A phenylalanine on a helix of the target lay at the center of the site, its ring surrounded by nanobody side chains. The target was the Fur-regulated basic protein FbpA from Bacillales. All structures were models, and every gain or loss in binding was computed, not measured.

Target sequence: MYKLTNAQQLLLFQLSKPYHDGEKHHPKDAYNTRTVESLVKLKLIEEYHYNRFLHGAIRLTDEGKRTLMDL

Starting nanobody: QVQLQESGGGLVQAGGSLRLSCKASGITFNIPAMTWYRQAPGKERELVALIYTSGNILTVDSVKGRFTISRDNVQNTVYLEMNNLKPEDTAVYYCNALRSRDMRHYWGQGTQVTVSS

This is the structural model for those sequences.
């Protein structure tokens, strides 16, 4: 069980739904850099290439999904 | 089939109070997060407040100190107490539930809140 800050918990929640209508992928740039980096380090989210986003996209890992369900 | 029913909206004078309710039915499993969103005319739907099963809450700065989210786990109901209402709080308020089994978000039909000056 992770002891997550409110910012980390909110980011996990936001990634559980599409970014907005018409775009399910979440730009890394849309989110606070420190929060993104901390969750990547915990392996609760991951970065991946998506050709519409210059600096990449982020999504929940399987562990990130399980962590969100336990909050 | 998960169904969400909002209630408690209406017309209120600035400075007034309303209590919104959202009852979730058709649920036989964990609902890790329940959330209130709002959408004003011509604007995108925005998060207002979120409550986890743990009881941890998140409230956006624009309503902090004025709005309080709470949850009745026995009745699967989430509430939004809205105090010191302002005209800028005018919006359709939507309830959302995250279902653990499938990681899907379920939405209610919304309830109108109108705050007159």
């Amino acid at each position: 069980m992770y002891k997550l800050t409110n910012a980390q918990q909110l980011l996990l929640f936001q990634l559980s739904k599409p970014y907005h209508d018409g775009e399910k992928h979440h730009p890394k740039d849309a989110y606070n850099t420190r929060t993104v980096e901390s969750l990547v380090k915990l392996k609760l989210i991951e970065e991946y290439h998506y050709n519409r986003f210059l600096h990449g996209a982020i999504r929940l890992t399987d562990e990130g999904k399980r962590t969100l369900m336990d909050l | 089939q998960v169904q969400l029913q909002e209630s408690g909206g209406g017309l209120v004078q600035a400075g007034g109070s309303l209590r919104l309710s959202c009852k979730a039915s058709g649920i036989t499993f964990n609902i890790p997060a329940m959330t209130w969103y709002r959408q004003a005319p011509g604007k995108e739907r925005e998060l207002v407040a979120l409550i986890y099963t743990s009881g941890n809450i998140l409230t956006v700065d624009s309503v902090k100190g004025r709005f309080t989210i709470s949850r009745d786990n026995v009745q699967n109901t989430v509430y939004l107490e809205m105090n010191n209402l302002k005209p800028e709080d005018t919006a359709v308020y939507y309830c959302n539930a995250l279902r653990s089994r499938d990681m899907r978000h379920y939405w209610g039909q919304g309830t109108q809140v109108t705050v007159s000056s």

Residues are numbered sequentially along each chain, without an antibody numbering scheme. The phenylalanine, target F13, was covered by nanobody A33 and T35 of CDR1, L50 of CDR2 and H105 of CDR3. CDR2 also reached target N6, Q9, L10 and the last residue, L71, while CDR3 met target S16, K17, K65, L68 and M69. Each step mutated the nanobody and was compared with the running best, initially the starting design.

## Step 1: A33I and T53A

With A33I in CDR1 and T53A in CDR2, predicted affinity rose. A33 had touched only target F13, whereas isoleucine also reached L68, plausibly filling more of the hydrophobic surface. Position 53 gave up a marginal contact with target L71, and nearby hydrogen bonds rearranged. The two effects could not be separated, and both mutations entered the running best.

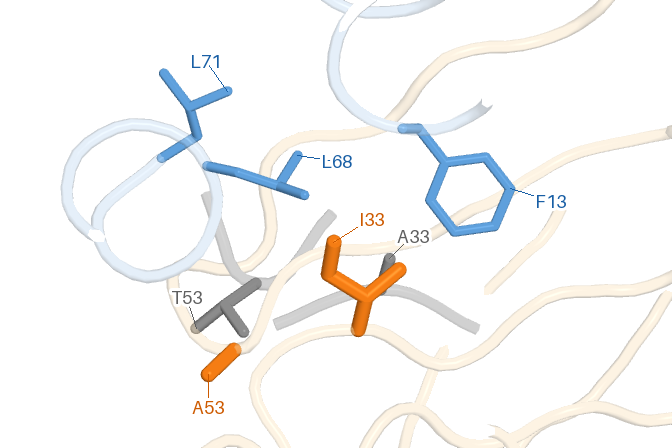
A33I and T53A near target F13, L68 and L71, with old side chains in gray, new ones in orange and target residues in blue. Throughout, dashed lines are the polar contacts of just the one model drawn; the discussion ignores those that don't recur across predictions.

## Step 2: L50S

L50S in CDR2 was predicted to be deleterious. Leucine had rested against target F13, which the small, polar serine only grazed. Framework residue L47 picked up contacts with target L10 and F13, but these apparently did not replace the lost nonpolar cover. L50 was retained.

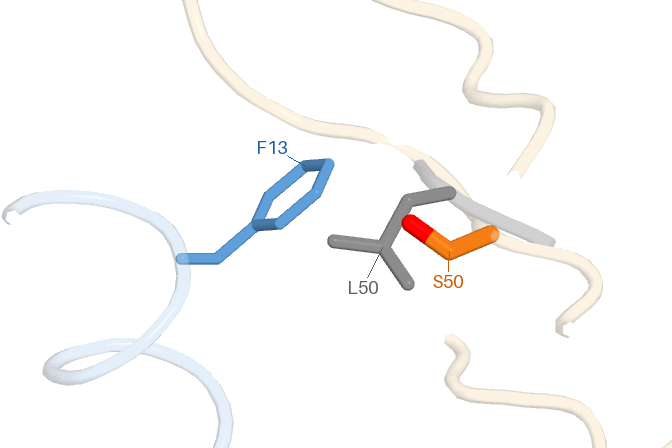
L50S beside target F13.

## Step 3: Y52H

The CDR2 mutation Y52H was predicted to be neutral. Histidine preserved the packing against target L71 but lost the tyrosine's hydrogen bond to target Q9. This suggested that the bond contributed little and that a smaller ring could serve. The running best kept Y52.

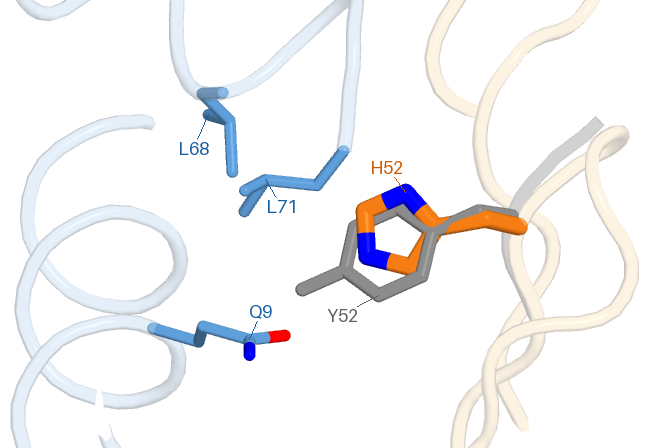
Y52H with target Q9, L68 and L71.

## Step 4: S54D

S54D in CDR2 was computed to be unfavorable and was discarded. Serine had formed a hydrogen bond to the backbone of target L71. The variant could not be placed reliably, so its contacts were unknown. One possible cause was repulsion between aspartate and the acidic end of the target chain, where D70 precedes the terminal carboxylate.

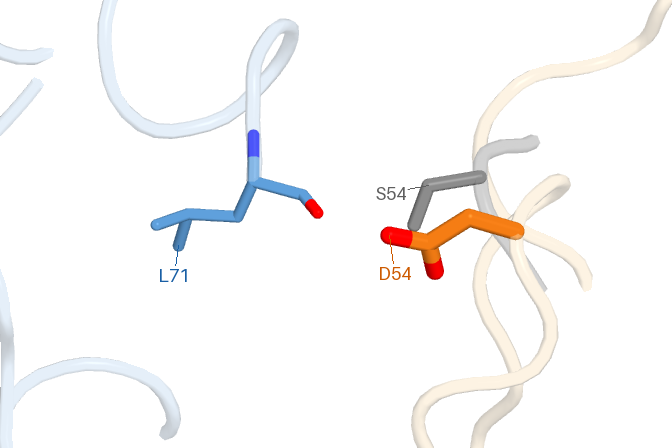
S54D next to target L71.

## Step 5: P32I and I33M

Predicted affinity fell sharply when P32I and I33M were combined in CDR1. P32 had lain against target M69, and I33 against F13 and L68, but the variant had no dependable binding mode. Replacing a rigid proline and a β-branched isoleucine together may have loosened the loop. Neither mutation was kept.

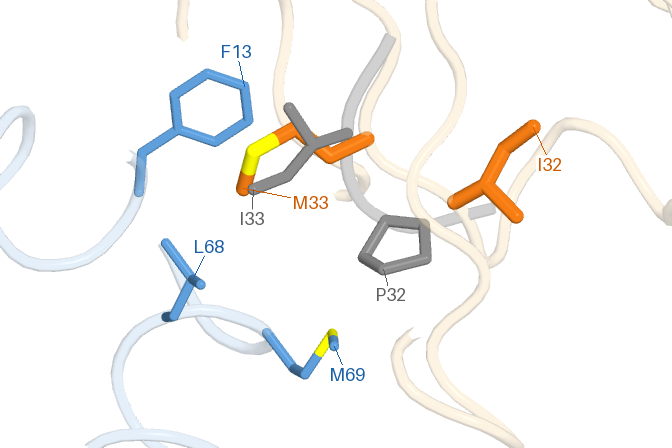
P32I and I33M with target F13, L68 and M69.

## Step 6: Y52F and R99N

Y52F in CDR2, together with R99N in CDR3, was predicted to stabilize the complex greatly. Without the hydroxyl, F52 packed against target Q9 instead of hydrogen bonding to it, and still touched L71. R99 had only brushed target M69, and asparagine made no lasting contact. Elsewhere, I33 took over target M69 from P32, L47 reached target F13, and S54 formed a main-chain hydrogen bond with target L71.

A nonpolar ring may have suited position 52, and removing arginine may have helped near a basic target, but neither mutation was tested alone. Both joined the running best.

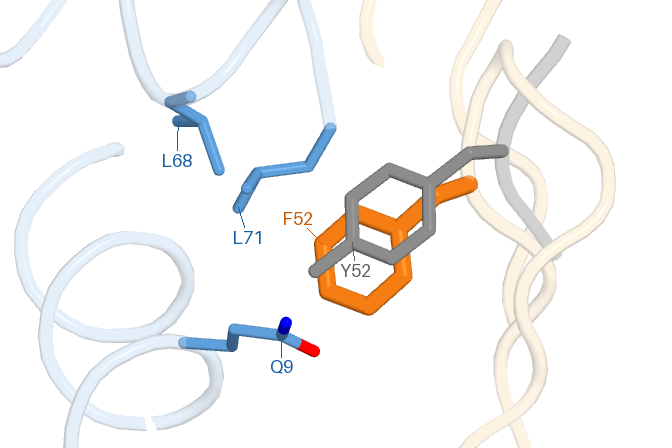
Y52F with target Q9, L68 and L71.

## Step 7: L50P and H105R

The pairing of L50P in CDR2 with H105R in CDR3 was far inferior by the score. Both original residues had contacted target F13, and H105 had also packed against K17 and hydrogen bonded to the side chain and backbone of S16. No trustworthy pose emerged. Proline could have distorted its strand, and arginine could have been repelled by target K17. The pair was rejected.

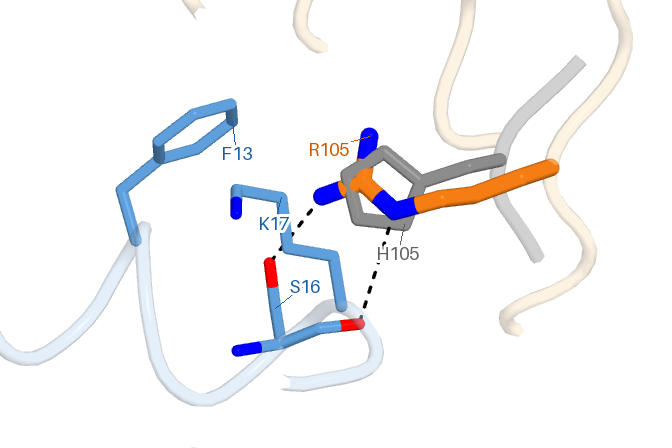
H105R with target F13, S16 and K17.

## Step 8: I33L and F52T

Combining I33L with F52T was predicted to destabilize the complex severely. I33 had spanned target F13, L68 and M69, and F52 had covered Q9 and L71. The variant's placement was too uncertain to interpret, although threonine would offer much less nonpolar surface than a ring. The running best was unchanged.

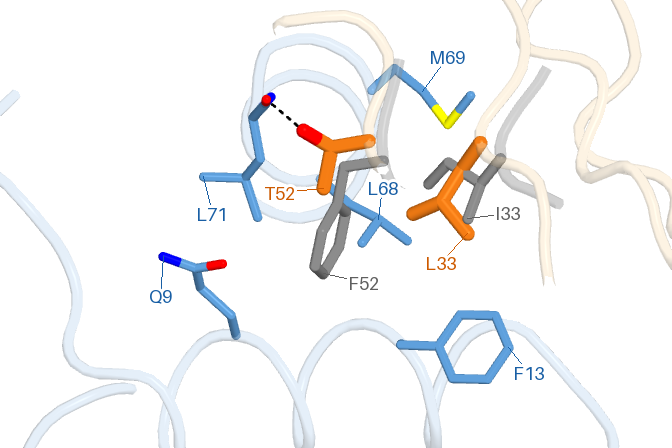
I33L and F52T with target Q9, F13, L68, M69 and L71.

## Step 9: I33L and L58I

Predicted affinity fell with I33L and the CDR2 mutation L58I. Position 58 still touched target N6 and L10, but L33 held only F13, losing L68 and M69. Because leucine and isoleucine are isomers, the result pointed to shape as the cause. The lost contacts implicated position 33 without proving it responsible, and both mutations were dropped.

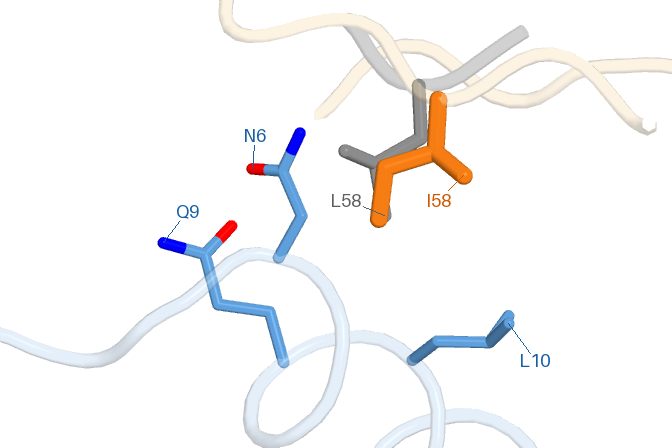
L58I with target N6, Q9 and L10.

## Step 10: S54M and L58Y

S54M and L58Y, both in CDR2, left predicted affinity essentially unchanged. Methionine kept the main-chain hydrogen bond with target L71 and traded serine's additional bond for packing on that residue. Tyrosine retained target L10 but lost N6, while F52 gained target F13 and L68. Gains and losses may have cancelled, and the pair was not adopted.

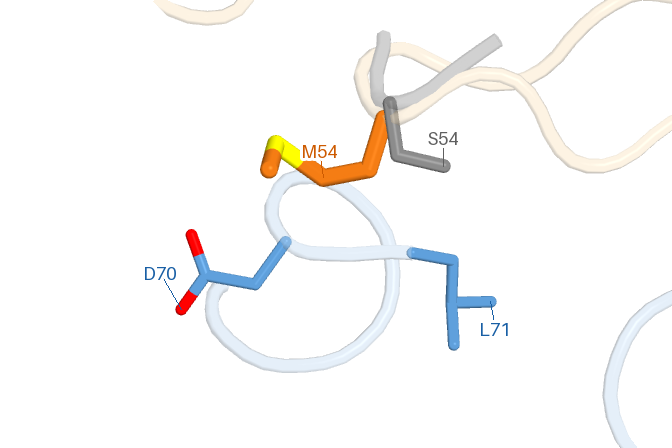
S54M beside target D70 and L71.

## Step 11: I33M and L58V

Together, I33M and L58V were computed to be highly unfavorable. M33 kept target F13 and L68 but lost M69, and V58 still met target N6 and L10. A flexible methionine and a shorter valine may have fitted less snugly, although such modest contact changes did not explain so large a decline. I33 and L58 stayed.

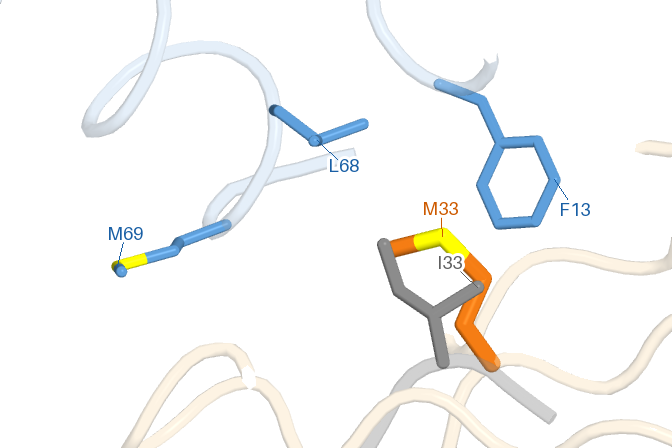
I33M with target F13, L68 and M69.

## Step 12: L50V and S54N

L50V with S54N was predicted to be strongly deleterious. The shorter valine no longer reached target F13 and only skimmed L10. N54 rested on target L71 but made neither of serine's hydrogen bonds to its backbone. I33 also lost target M69, and L47 lost target F13. The center and the edge of the interface both appeared to suffer, and the variant was set aside.

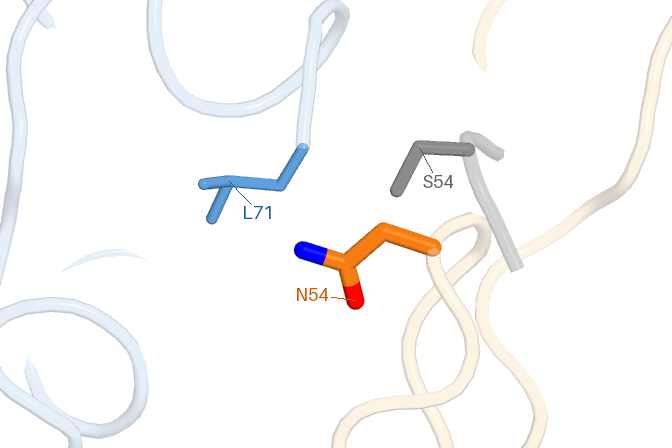
S54N next to target L71.

## Step 13: F52I and S100E

Predicted affinity dropped steeply with F52I and the CDR3 mutation S100E. F52 had packed against target Q9 and L71, and S100 against M69, but the new pose was unreliable. As in step 8, loss of the ring accompanied a large decline. A charged glutamate beside the nonpolar target M69 could equally have been responsible. Neither was carried forward.

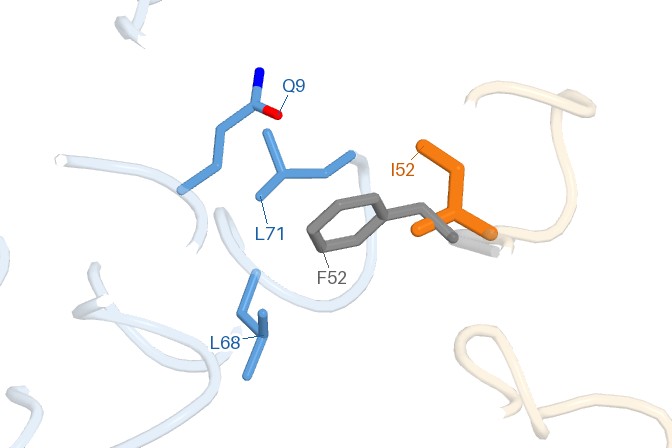
F52I with target Q9, L68 and L71, shown with the variant laid onto the earlier design's pose.

## Step 14: N56I

On its own, N56I in CDR2 was far inferior by the score. N56 had no persistent contact in the running best, while isoleucine packed against target Q9. However, I33 ceded target M69 to P32, and L47 lost target F13. These shifts hardly accounted for the size of the effect; asparagine may have supported the CDR2 turn in a way that a β-branched residue could not. N56 was retained.

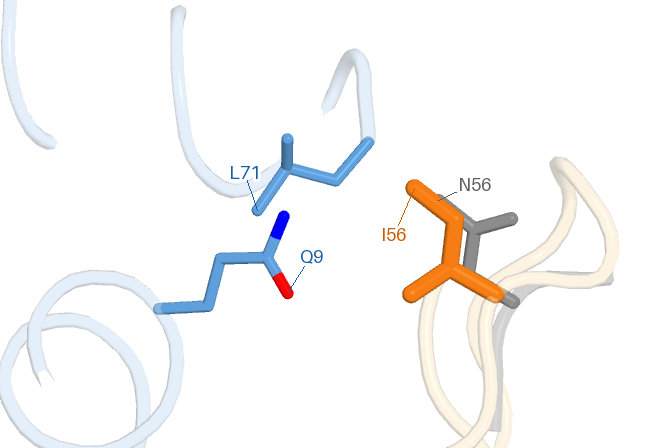
N56I with target Q9 and L71.

## Step 15: L58V and L98F

L58V, combined with L98F in CDR3, was predicted to destabilize the complex. V58 kept target N6 but lost L10. F98 kept target F13 and exchanged M69 for S16 and L68, while I33 lost both target L68 and M69. The larger ring may have crowded out its neighbor, and new hydrogen bonds from CDR2 to target N6 and L71 apparently did not compensate. Both mutations were rejected.

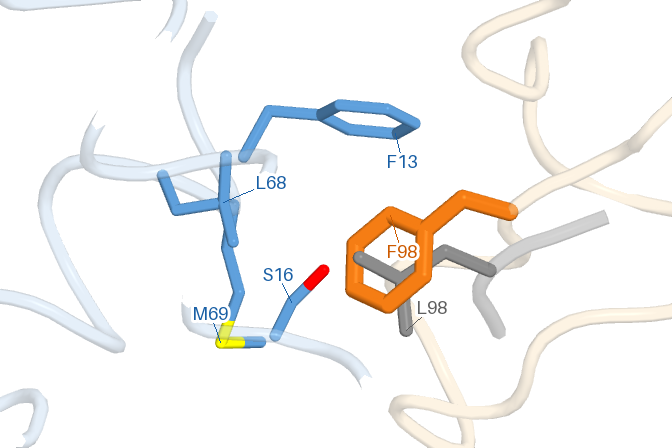
L98F with target F13, S16, L68 and M69.

## Step 16: L98M

L98M alone was computed to be unfavorable. Leucine had bridged target F13 and M69, whereas methionine touched only L68, and I33 again lost target M69. Hydrophobicity was evidently not enough, and leucine's branched shape probably fitted this space better. L98 remained.

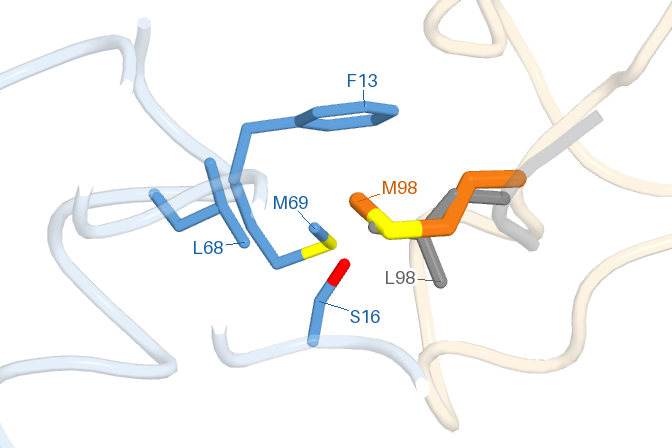
L98M with target F13, S16, L68 and M69.

## Step 17: A53K

A53K in CDR2 was predicted to be beneficial. Alanine had made only glancing contact with target M69 and L71, while the long, positively charged lysine formed a salt bridge with target D70. As the only mutation, it could be credited with the gain, most likely through that charge pair. It entered the running best.

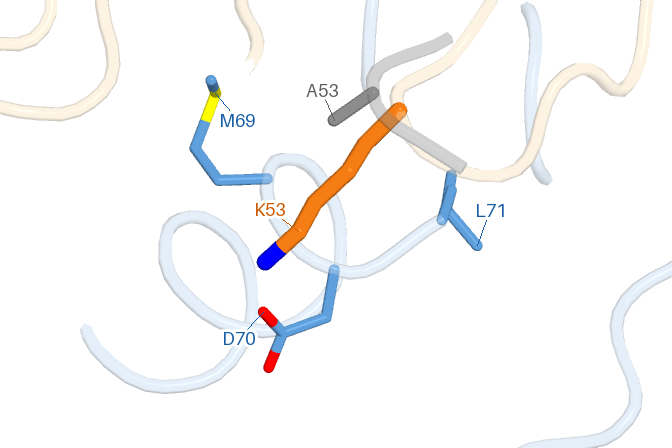
A53K with target M69, D70 and L71.

## The final design

The design from step 17 was the best overall, with a confidently modelled interface and a predicted affinity far above that of the start. It differed from the starting nanobody by A33I, Y52F, T53K (by way of alanine) and R99N.

Final nanobody: QVQLQESGGGLVQAGGSLRLSCKASGITFNIPIMTWYRQAPGKERELVALIFKSGNILTVDSVKGRFTISRDNVQNTVYLEMNNLKPEDTAVYYCNALNSRDMRHYWGQGTQVTVSS

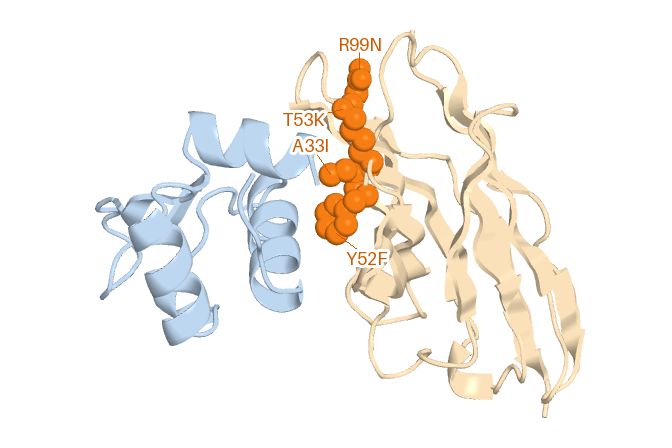
The whole final complex, with the target in pale blue, the nanobody in pale orange and side chains that differ from the start as orange spheres.

The predictions favored close-fitting nonpolar cover over target F13, L68 and M69. Nanobody I33 and L98 each touched all three, while L50, T35 and L47 added cover on F13. Every variant that replaced I33, L50 or L98 did worse, even with another hydrophobic residue, although only L50S and L98M were tested singly.

Around this core, the models favored a ring at nanobody position 52 against target Q9 and L71, and a lysine at 53 to pair with target D70. Serine at 54 bonded to the backbone of target L71, and methionine was tolerated there alongside L58Y. N56 ended with a hydrogen bond to target Q9, L58 covered target N6 and L10, and H105 supplied hydrogen bonds to target S16 and packing against K17.

The clearest things to avoid, by prediction, were a small polar residue at 50, aspartate at 54, isoleucine at 56 and methionine at 98. Paired mutations also argued, less firmly, against losing the ring at 52 or placing β-branched residues at 58.